Researcher: The target is a metallo-beta-lactamase domain-containing protein from Bacillota.

Target sequence: MAPFFYKDNMNIREINGFTIQQTAKDVWAIDEFGIDIMYLIIGTEKALLLDTGIGIGDIRAVVRELTEKPLIVVNSHHHYDHVGGNGHFDKVLAHKNALPVIREQNRAEYRKEFFLQQEARPEYSYKASLRAYMEETAEYELEGIEEGEIFDLGGRKLETVFTPGHTKDCICLLDRDDRFLFSGDTIVSTPTLMLDVFSDTMGVYLESLKKLQSLKEHYELIFPGHYIRPIGGRYIEDMIQCIQRLLEDPMSGEKDACGMTRSQVYFFQYGLASVLYTLDRAKR

Starting minibinder: MRREEIEIFLLTLEYTFVAYARQLLDMIENTPDPEKRKRYERFFKNLIKHFEYTVEEILERFREER

Structure prediction before any mutation:
């Protein structure tokens, strides 16, 4: 439910339980009950949907309220809250490293378990009743893409940037003309999860962050898969510092808790950036 | 128009902040667990910091494009 004081003068809509907000010219954020943020990016010839949510609602219906254009569907990484709605589409693209994991794990029973773990987080506590509506994933075509894949939407191009770290299959999409980076979970304003159960090493993540920093002249605003949007490039600068400190001394964090792993979790913050991590990930 | 683009960015940010801030305040008030409450308060403090920073970044984009 959108806050009531935004109703009169806002480019905000509620469609099928999703909150839809225009975040830039021809760019829409689609918020699935506070769980995941998908982005619909509309060119003159085609549109692209980045991520498909956890699968609670009918994301295809939402997209078709916004555009009739031919649609490219891309997953930023394999996590359940980003791939759960894939079955609403005939074809979905993801980094080639994601394909085996998505095929094995994008099932209703696993998404339900993941959703219940997210209920322990403050932003999801009111959503507990929604788990009853999760449907089994319908059949669809899943095809691999790689770094450098370009999606030409007409007057707008999105370039795939491979950014392993949070997972081994994470990508960002770079819009060089409007200078936007659609980051999924690679860059977010909340603690980045670097956990034994799905993440790459912090060394690999650091190389991804340096790659994004080397591209800083080509983006100014970052549209992440969770929470506050847009955010700026300082998050990348601060995360580089954060990760470097953890690689020097993995015990710099304070003990914390996360329901997604049985291993001891630690929290570490540097400036705007923070990480929830397991010690085995704090390595090159 | 540049101003219209900035207003869209600011409205997006304002909506996001209000939605999450209200949810976090409810969690802080209603949790009986003092350790969870500390985590929620930390997250709320960081949400405020992120909002302030993001406003600065959006306005800088406006100045650079002039």

Modeller: Every structure and binding outcome here is predicted from a modelled interface, not measured.

Researcher: What does I8L/L24P/R42E/R61Q do to the starting design?

Modeller: It ranks lower, so the start remains the template. The binder's Arg42 and Arg61 lose their salt bridges to target Asp256 and Glu220. Pro24 gives up target Pro122 and may distort the first helix, while Leu8 shifts from target Thr23 to Ala24. Several causes are plausible, and none is isolated.

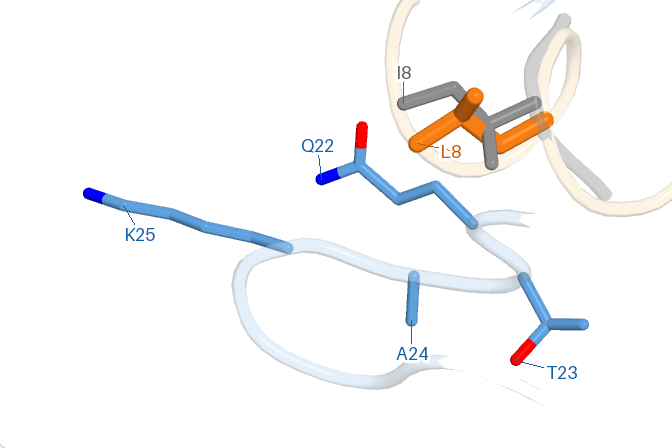
Binder replacement I8L near target Thr23 and Ala24, with the old side chain gray, the new one orange and target residues blue. Each close-up shows one of several predicted models, with close polar atoms joined by dashes; the text counts only contacts that most of the models share.

Researcher: And E4D/T16S?

Modeller: That comes out ahead in the prediction and becomes the template. Binder position 4 makes no lasting target contact either way. Ser16 keeps threonine's contact with target Ile228 and adds a hydrogen bond to the Arg229 backbone, as does the backbone of binder Leu13. The smaller side chain may let the helix settle against this loop.

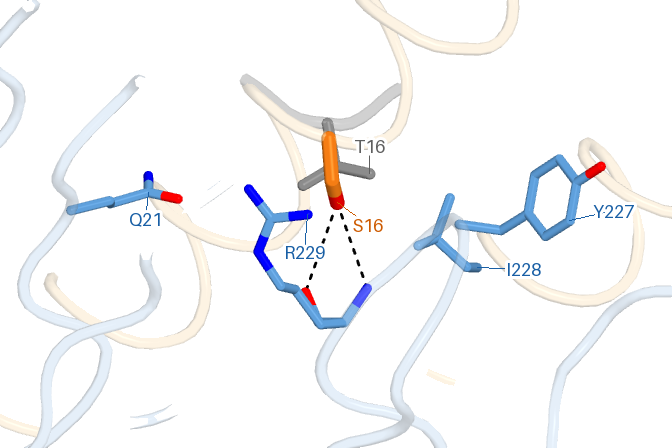
T16S beside target Tyr227, Ile228 and Arg229.

Researcher: How does Y20F/E35Q/R39H/L47A compare?

Modeller: It is superior by the score, and all four replacements carry forward. Binder Tyr20 touched target Tyr227; Phe20 also reaches Thr190 and Ile228, while binder Ala47 largely withdraws from Ile228. In the second helix, His39 trades a salt bridge with target Asp256 for a hydrogen bond. Gln35, previously an uninvolved glutamate, bonds to that aspartate and the target's Lys255 backbone. Better packing or less charge repulsion could each contribute.

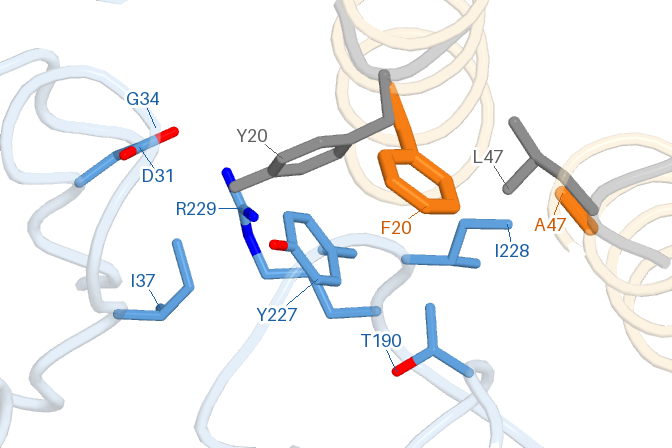
Y20F and L47A with target Thr190, Tyr227 and Ile228.

Researcher: What about I8L/Y53F?

Modeller: This variant is more likely to bind, by the model, and is the new template. Leu8 exchanges target Thr23 for Asn11, Gln22 and Ala24. Phe53 keeps the tyrosine's contacts with target Gly232, Arg234 and Leu272 and adds Tyr235, suggesting that the ring needs no hydroxyl here. Binder Asn46 and Glu57 also gain hydrogen bonds to the target backbone.

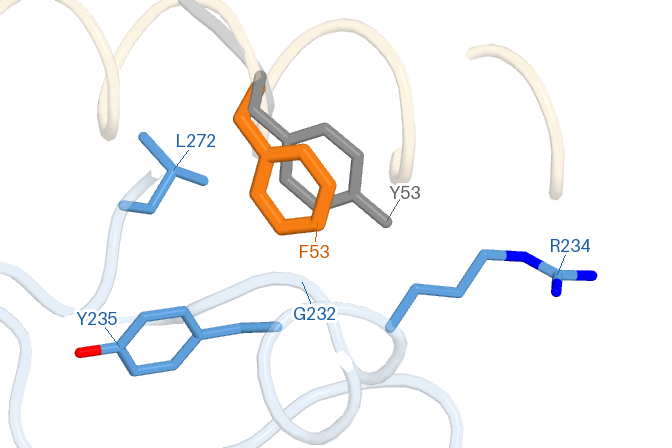
Y53F among target Gly232, Arg234, Tyr235 and Leu272.

Researcher: Does T12V/I48V change anything?

Modeller: It ranks about level, and the template stays. Valine resembles threonine in shape and meets the same target residues: Gln21, Thr23, Arg229 and Pro230. Binder position 48 stays off the interface. The backbone bond from binder Leu13 disappears, apparently at little cost.

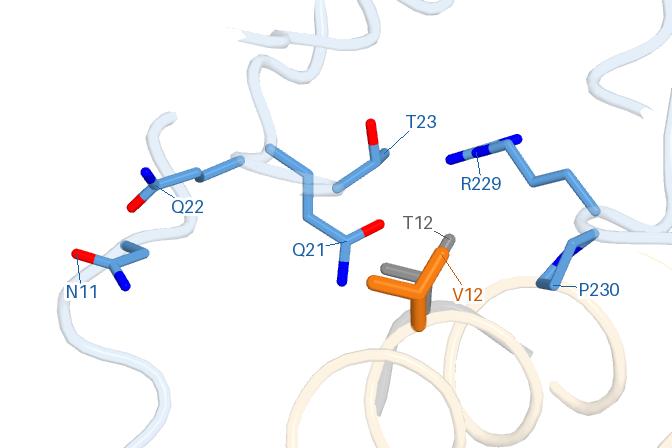
T12V with target Gln21, Thr23, Arg229 and Pro230.

Researcher: What happens with F9Y/T12V?

Modeller: The prediction is essentially a tie, so neither is kept. Val12 again preserves the threonine's contacts. Tyr9 loses target Ala24 but still lies against Phe180 and Leu221, so this hydrophobic patch seems to accept either ring.

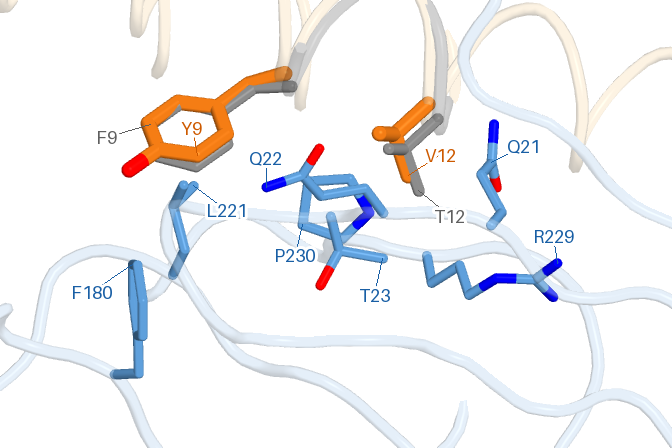
F9Y and T12V near target Thr23, Phe180, Leu221 and Pro230.

Researcher: And Q35K/N46E?

Modeller: That comes out behind in the prediction. Binder Gln35 only grazes the target in this template, and Lys35 has no lasting contact. Asn46 was hydrogen-bonded to target Gln269 and the Leu272 backbone; Glu46 instead bonds to Ser274 and rests against Pro191 and Phe267. A carboxylate cannot donate hydrogen bonds as an amide can, which may account for the drop.

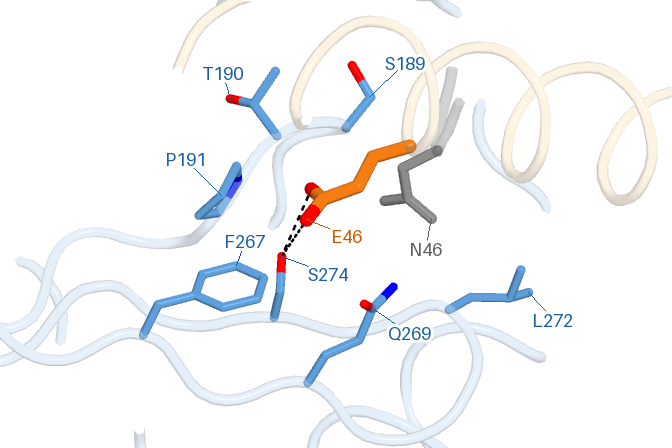
N46E among target Pro191, Phe267, Gln269, Leu272 and Ser274.

Researcher: How does L11A/T12V/E57G/R61S fare?

Modeller: It is inferior by the score. Gly57 loses the glutamate's salt bridge to target Arg234 and its hydrogen bonds to the Gly233 and Arg234 backbone; glycine also tends to destabilize helices. Ser61 gives up the bridge to target Glu220, and Ala11 a backbone bond to target Gln21. Val12 loses target Pro230, but its earlier tolerance points toward the other three replacements.

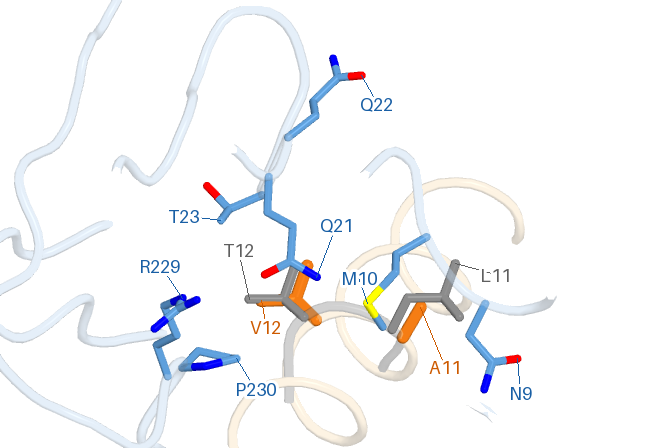
L11A and T12V near target Met10, Gln21, Thr23 and Arg229.

Researcher: What is the result for F20Y/I58N?

Modeller: It ranks far lower, and the direct contacts do little to explain why. Tyr20 meets target Thr190, Tyr227 and Ile228 just as phenylalanine did, and binder position 58 only brushes the target before and after. Burying a hydroxyl could be costly, or asparagine could weaken the binder's own helical packing.

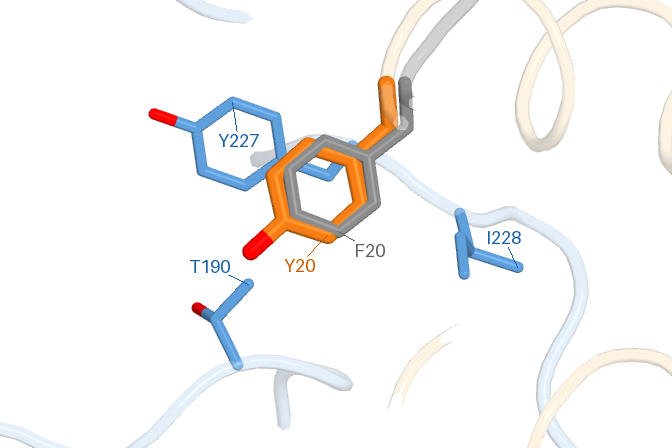
F20Y against target Thr190, Tyr227 and Ile228.

Researcher: And F9L/R42Y/A47K/T54P?

Modeller: By the model it is less likely to bind. Leu9 keeps target Leu221 but loses Ala24 and Phe180. Tyr42 forfeits the salt bridges to target Glu254 and Asp256. Pro54 loses the hydrogen bond to the target's Gly232 backbone and may kink the second helix. Lys47 adds bonds to target Ser189 and Ser274, but the binder also shifts position, making blame hard to assign.

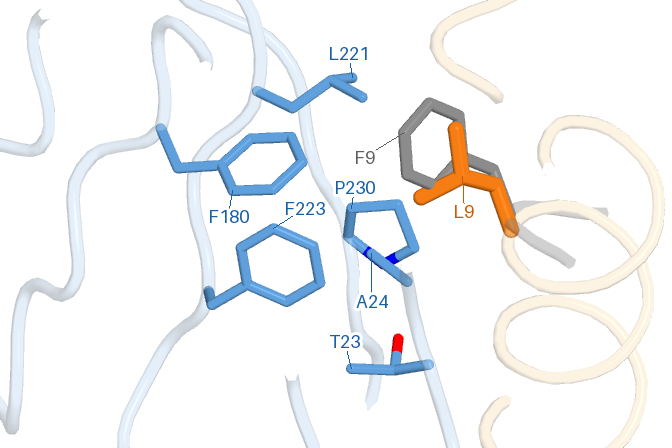
F9L near target Ala24, Phe180 and Leu221.

Researcher: Where does K49V/T54L land?

Modeller: It falls far behind in the prediction. Val49 makes firmer contact with target Leu272 than lysine did. However, binder Thr54 sat against target Pro230 and Ile231 while bonding to the Gly232 backbone, and Leu54 retains only Pro230. Both replacements at position 54 lose that bond, suggesting that a small hydroxyl-bearing residue suits this loop, though neither comes alone.

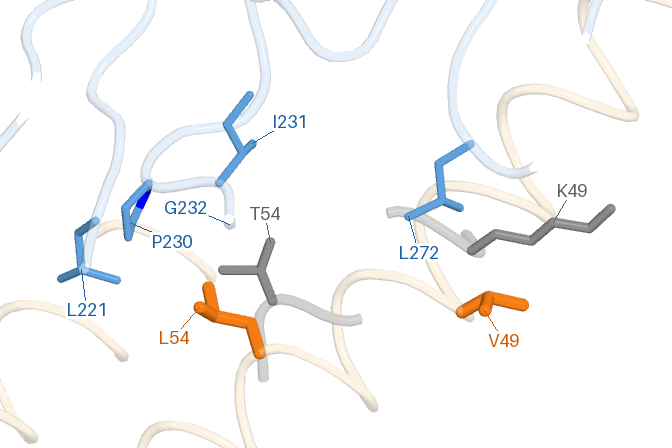
K49V and T54L with target Pro230, Ile231, Gly232 and Leu272.

Researcher: What about M1V/R61Y?

Modeller: It is comparable by the score, and the template is unchanged. Binder position 1 goes from marginal contact to none. Tyr61 loses the salt bridge to target Glu220 but still touches it, keeps the bond to the Asp178 backbone and adds Leu221. Positive charge therefore seems dispensable here, at least when other contacts compensate.

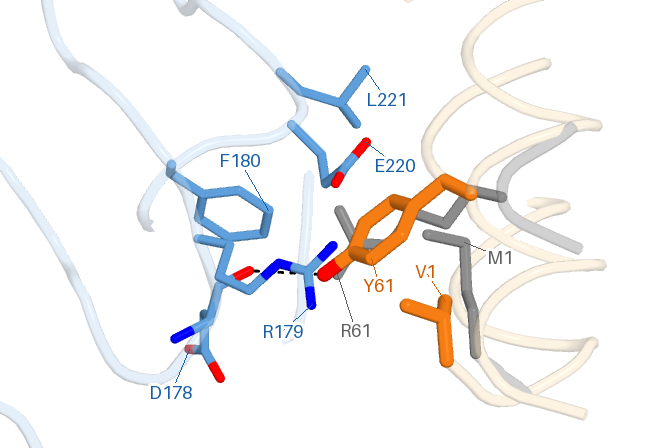
M1V and R61Y near target Asp178, Glu220 and Leu221.

Researcher: How does L8I/Q35R do?

Modeller: It is about as likely to bind, by the model, and is not adopted. Ile8 returns to target Thr23, leaving Asn11, Gln22 and Ala24, while Arg35 finds no lasting partner where glutamine had little. This hints that the gain from I8L/Y53F owes more to Phe53, without proving it.

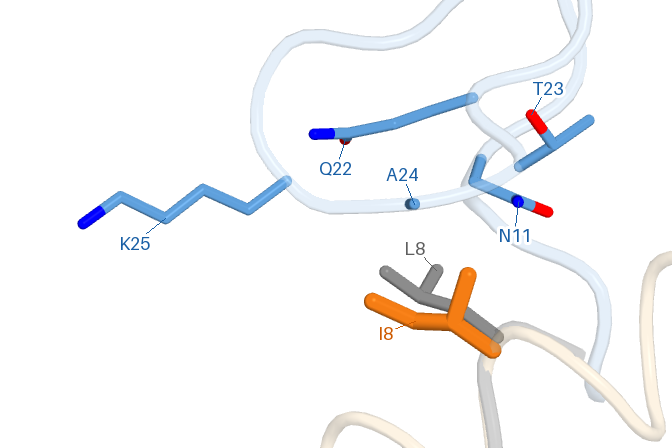
L8I beside target Asn11, Gln22, Thr23 and Ala24.

Researcher: And A47P/F53M?

Modeller: The variant ranks lower. Met53 keeps target Arg234 and Leu272 but loses Gly232 and Tyr235, perhaps because a flexible chain covers that surface less well than a ring. Pro47 makes more contact with target Ile228 than alanine did, but may disrupt the second helix.

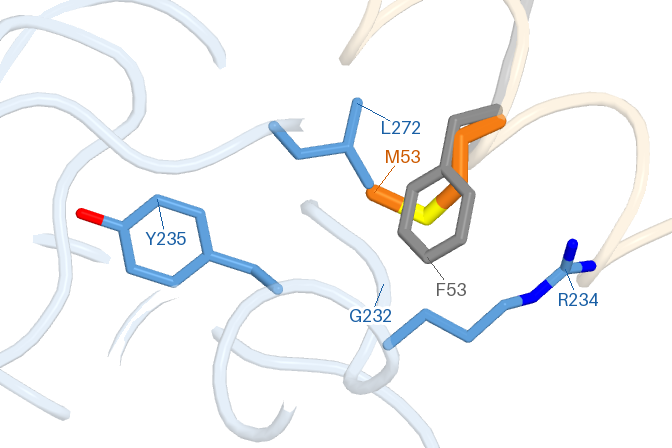
F53M among target Gly232, Arg234, Tyr235 and Leu272.

Researcher: What does F9A/E57R give?

Modeller: The score rates it inferior. Ala9 hardly reaches the target, vacating the patch formed by Ala24, Phe180 and Leu221. Arg57 forms a salt bridge with target Glu220 but abandons Arg234 and the neighbouring backbone bonds. Either loss could explain the result.

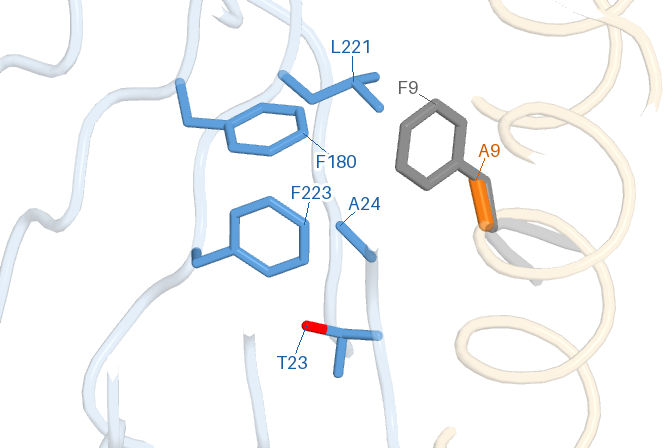
F9A near target Ala24, Phe180 and Leu221.

Researcher: And Y15T/S16T?

Modeller: It comes out behind in the prediction. Binder Tyr15 spanned target Ile12, Thr19 and Gln21, whereas Thr15 reaches only Ile12. Thr16 still bonds to the target's Arg229 backbone but loses Ile228. This fits the earlier hint in favor of serine, although the missing ring could matter as much.

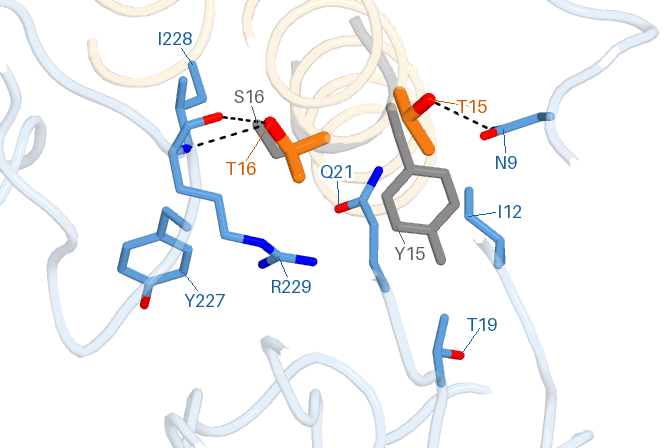
Y15T and S16T with target Ile12, Thr19, Gln21, Ile228 and Arg229.

Researcher: Which design is best overall?

Modeller: The template carrying E4D/I8L/T16S/Y20F/E35Q/R39H/L47A/Y53F. It ranks far higher than the start, with a confidently predicted interface.

Final sequence: MRRDEIELFLLTLEYSFVAFARQLLDMIENTPDPQKRKHYERFFKNAIKHFEFTVEEILERFREER

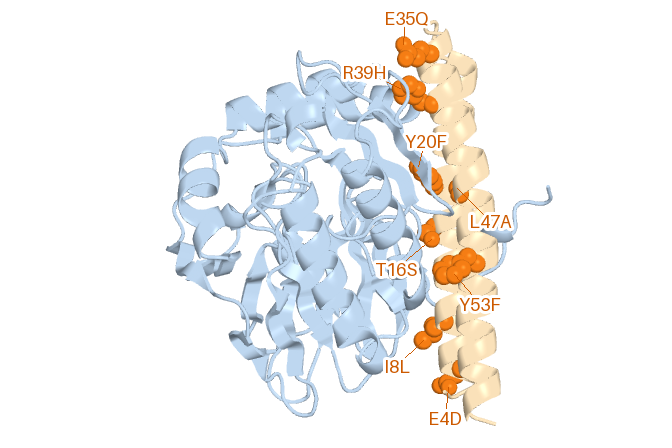
The final complex, with the target pale blue, the binder pale orange and side chains that differ from the start as orange spheres.

Researcher: What does this target want from a binder?

Modeller: The predictions favor close contact with the target's stretch from Tyr227 to Tyr235, though grouped replacements leave individual preferences tentative. Small hydroxyl-bearing residues, binder Ser16 and Thr54, bond to its backbone, while Phe20 and Phe53 cover its side chains. They also favor an aromatic ring at binder position 9 against target Phe180 and Leu221, and Tyr15 across target Ile12, Thr19 and Gln21.

Among polar contacts, they favor binder Arg42 facing target Glu254 and Asp256, Glu57 facing target Arg234, and Asn46 bonding to target Gln269. Binder His39 and His50 add hydrogen bonds, though His50 is never varied. There is latitude at binder positions 8, 12, 35 and 61.

The modelled results argue against prolines within the helices, shrinking the aromatic anchors, reversing the charges at binder positions 42 and 57, and combining Tyr20 with Asn58 or Val49 with Leu54.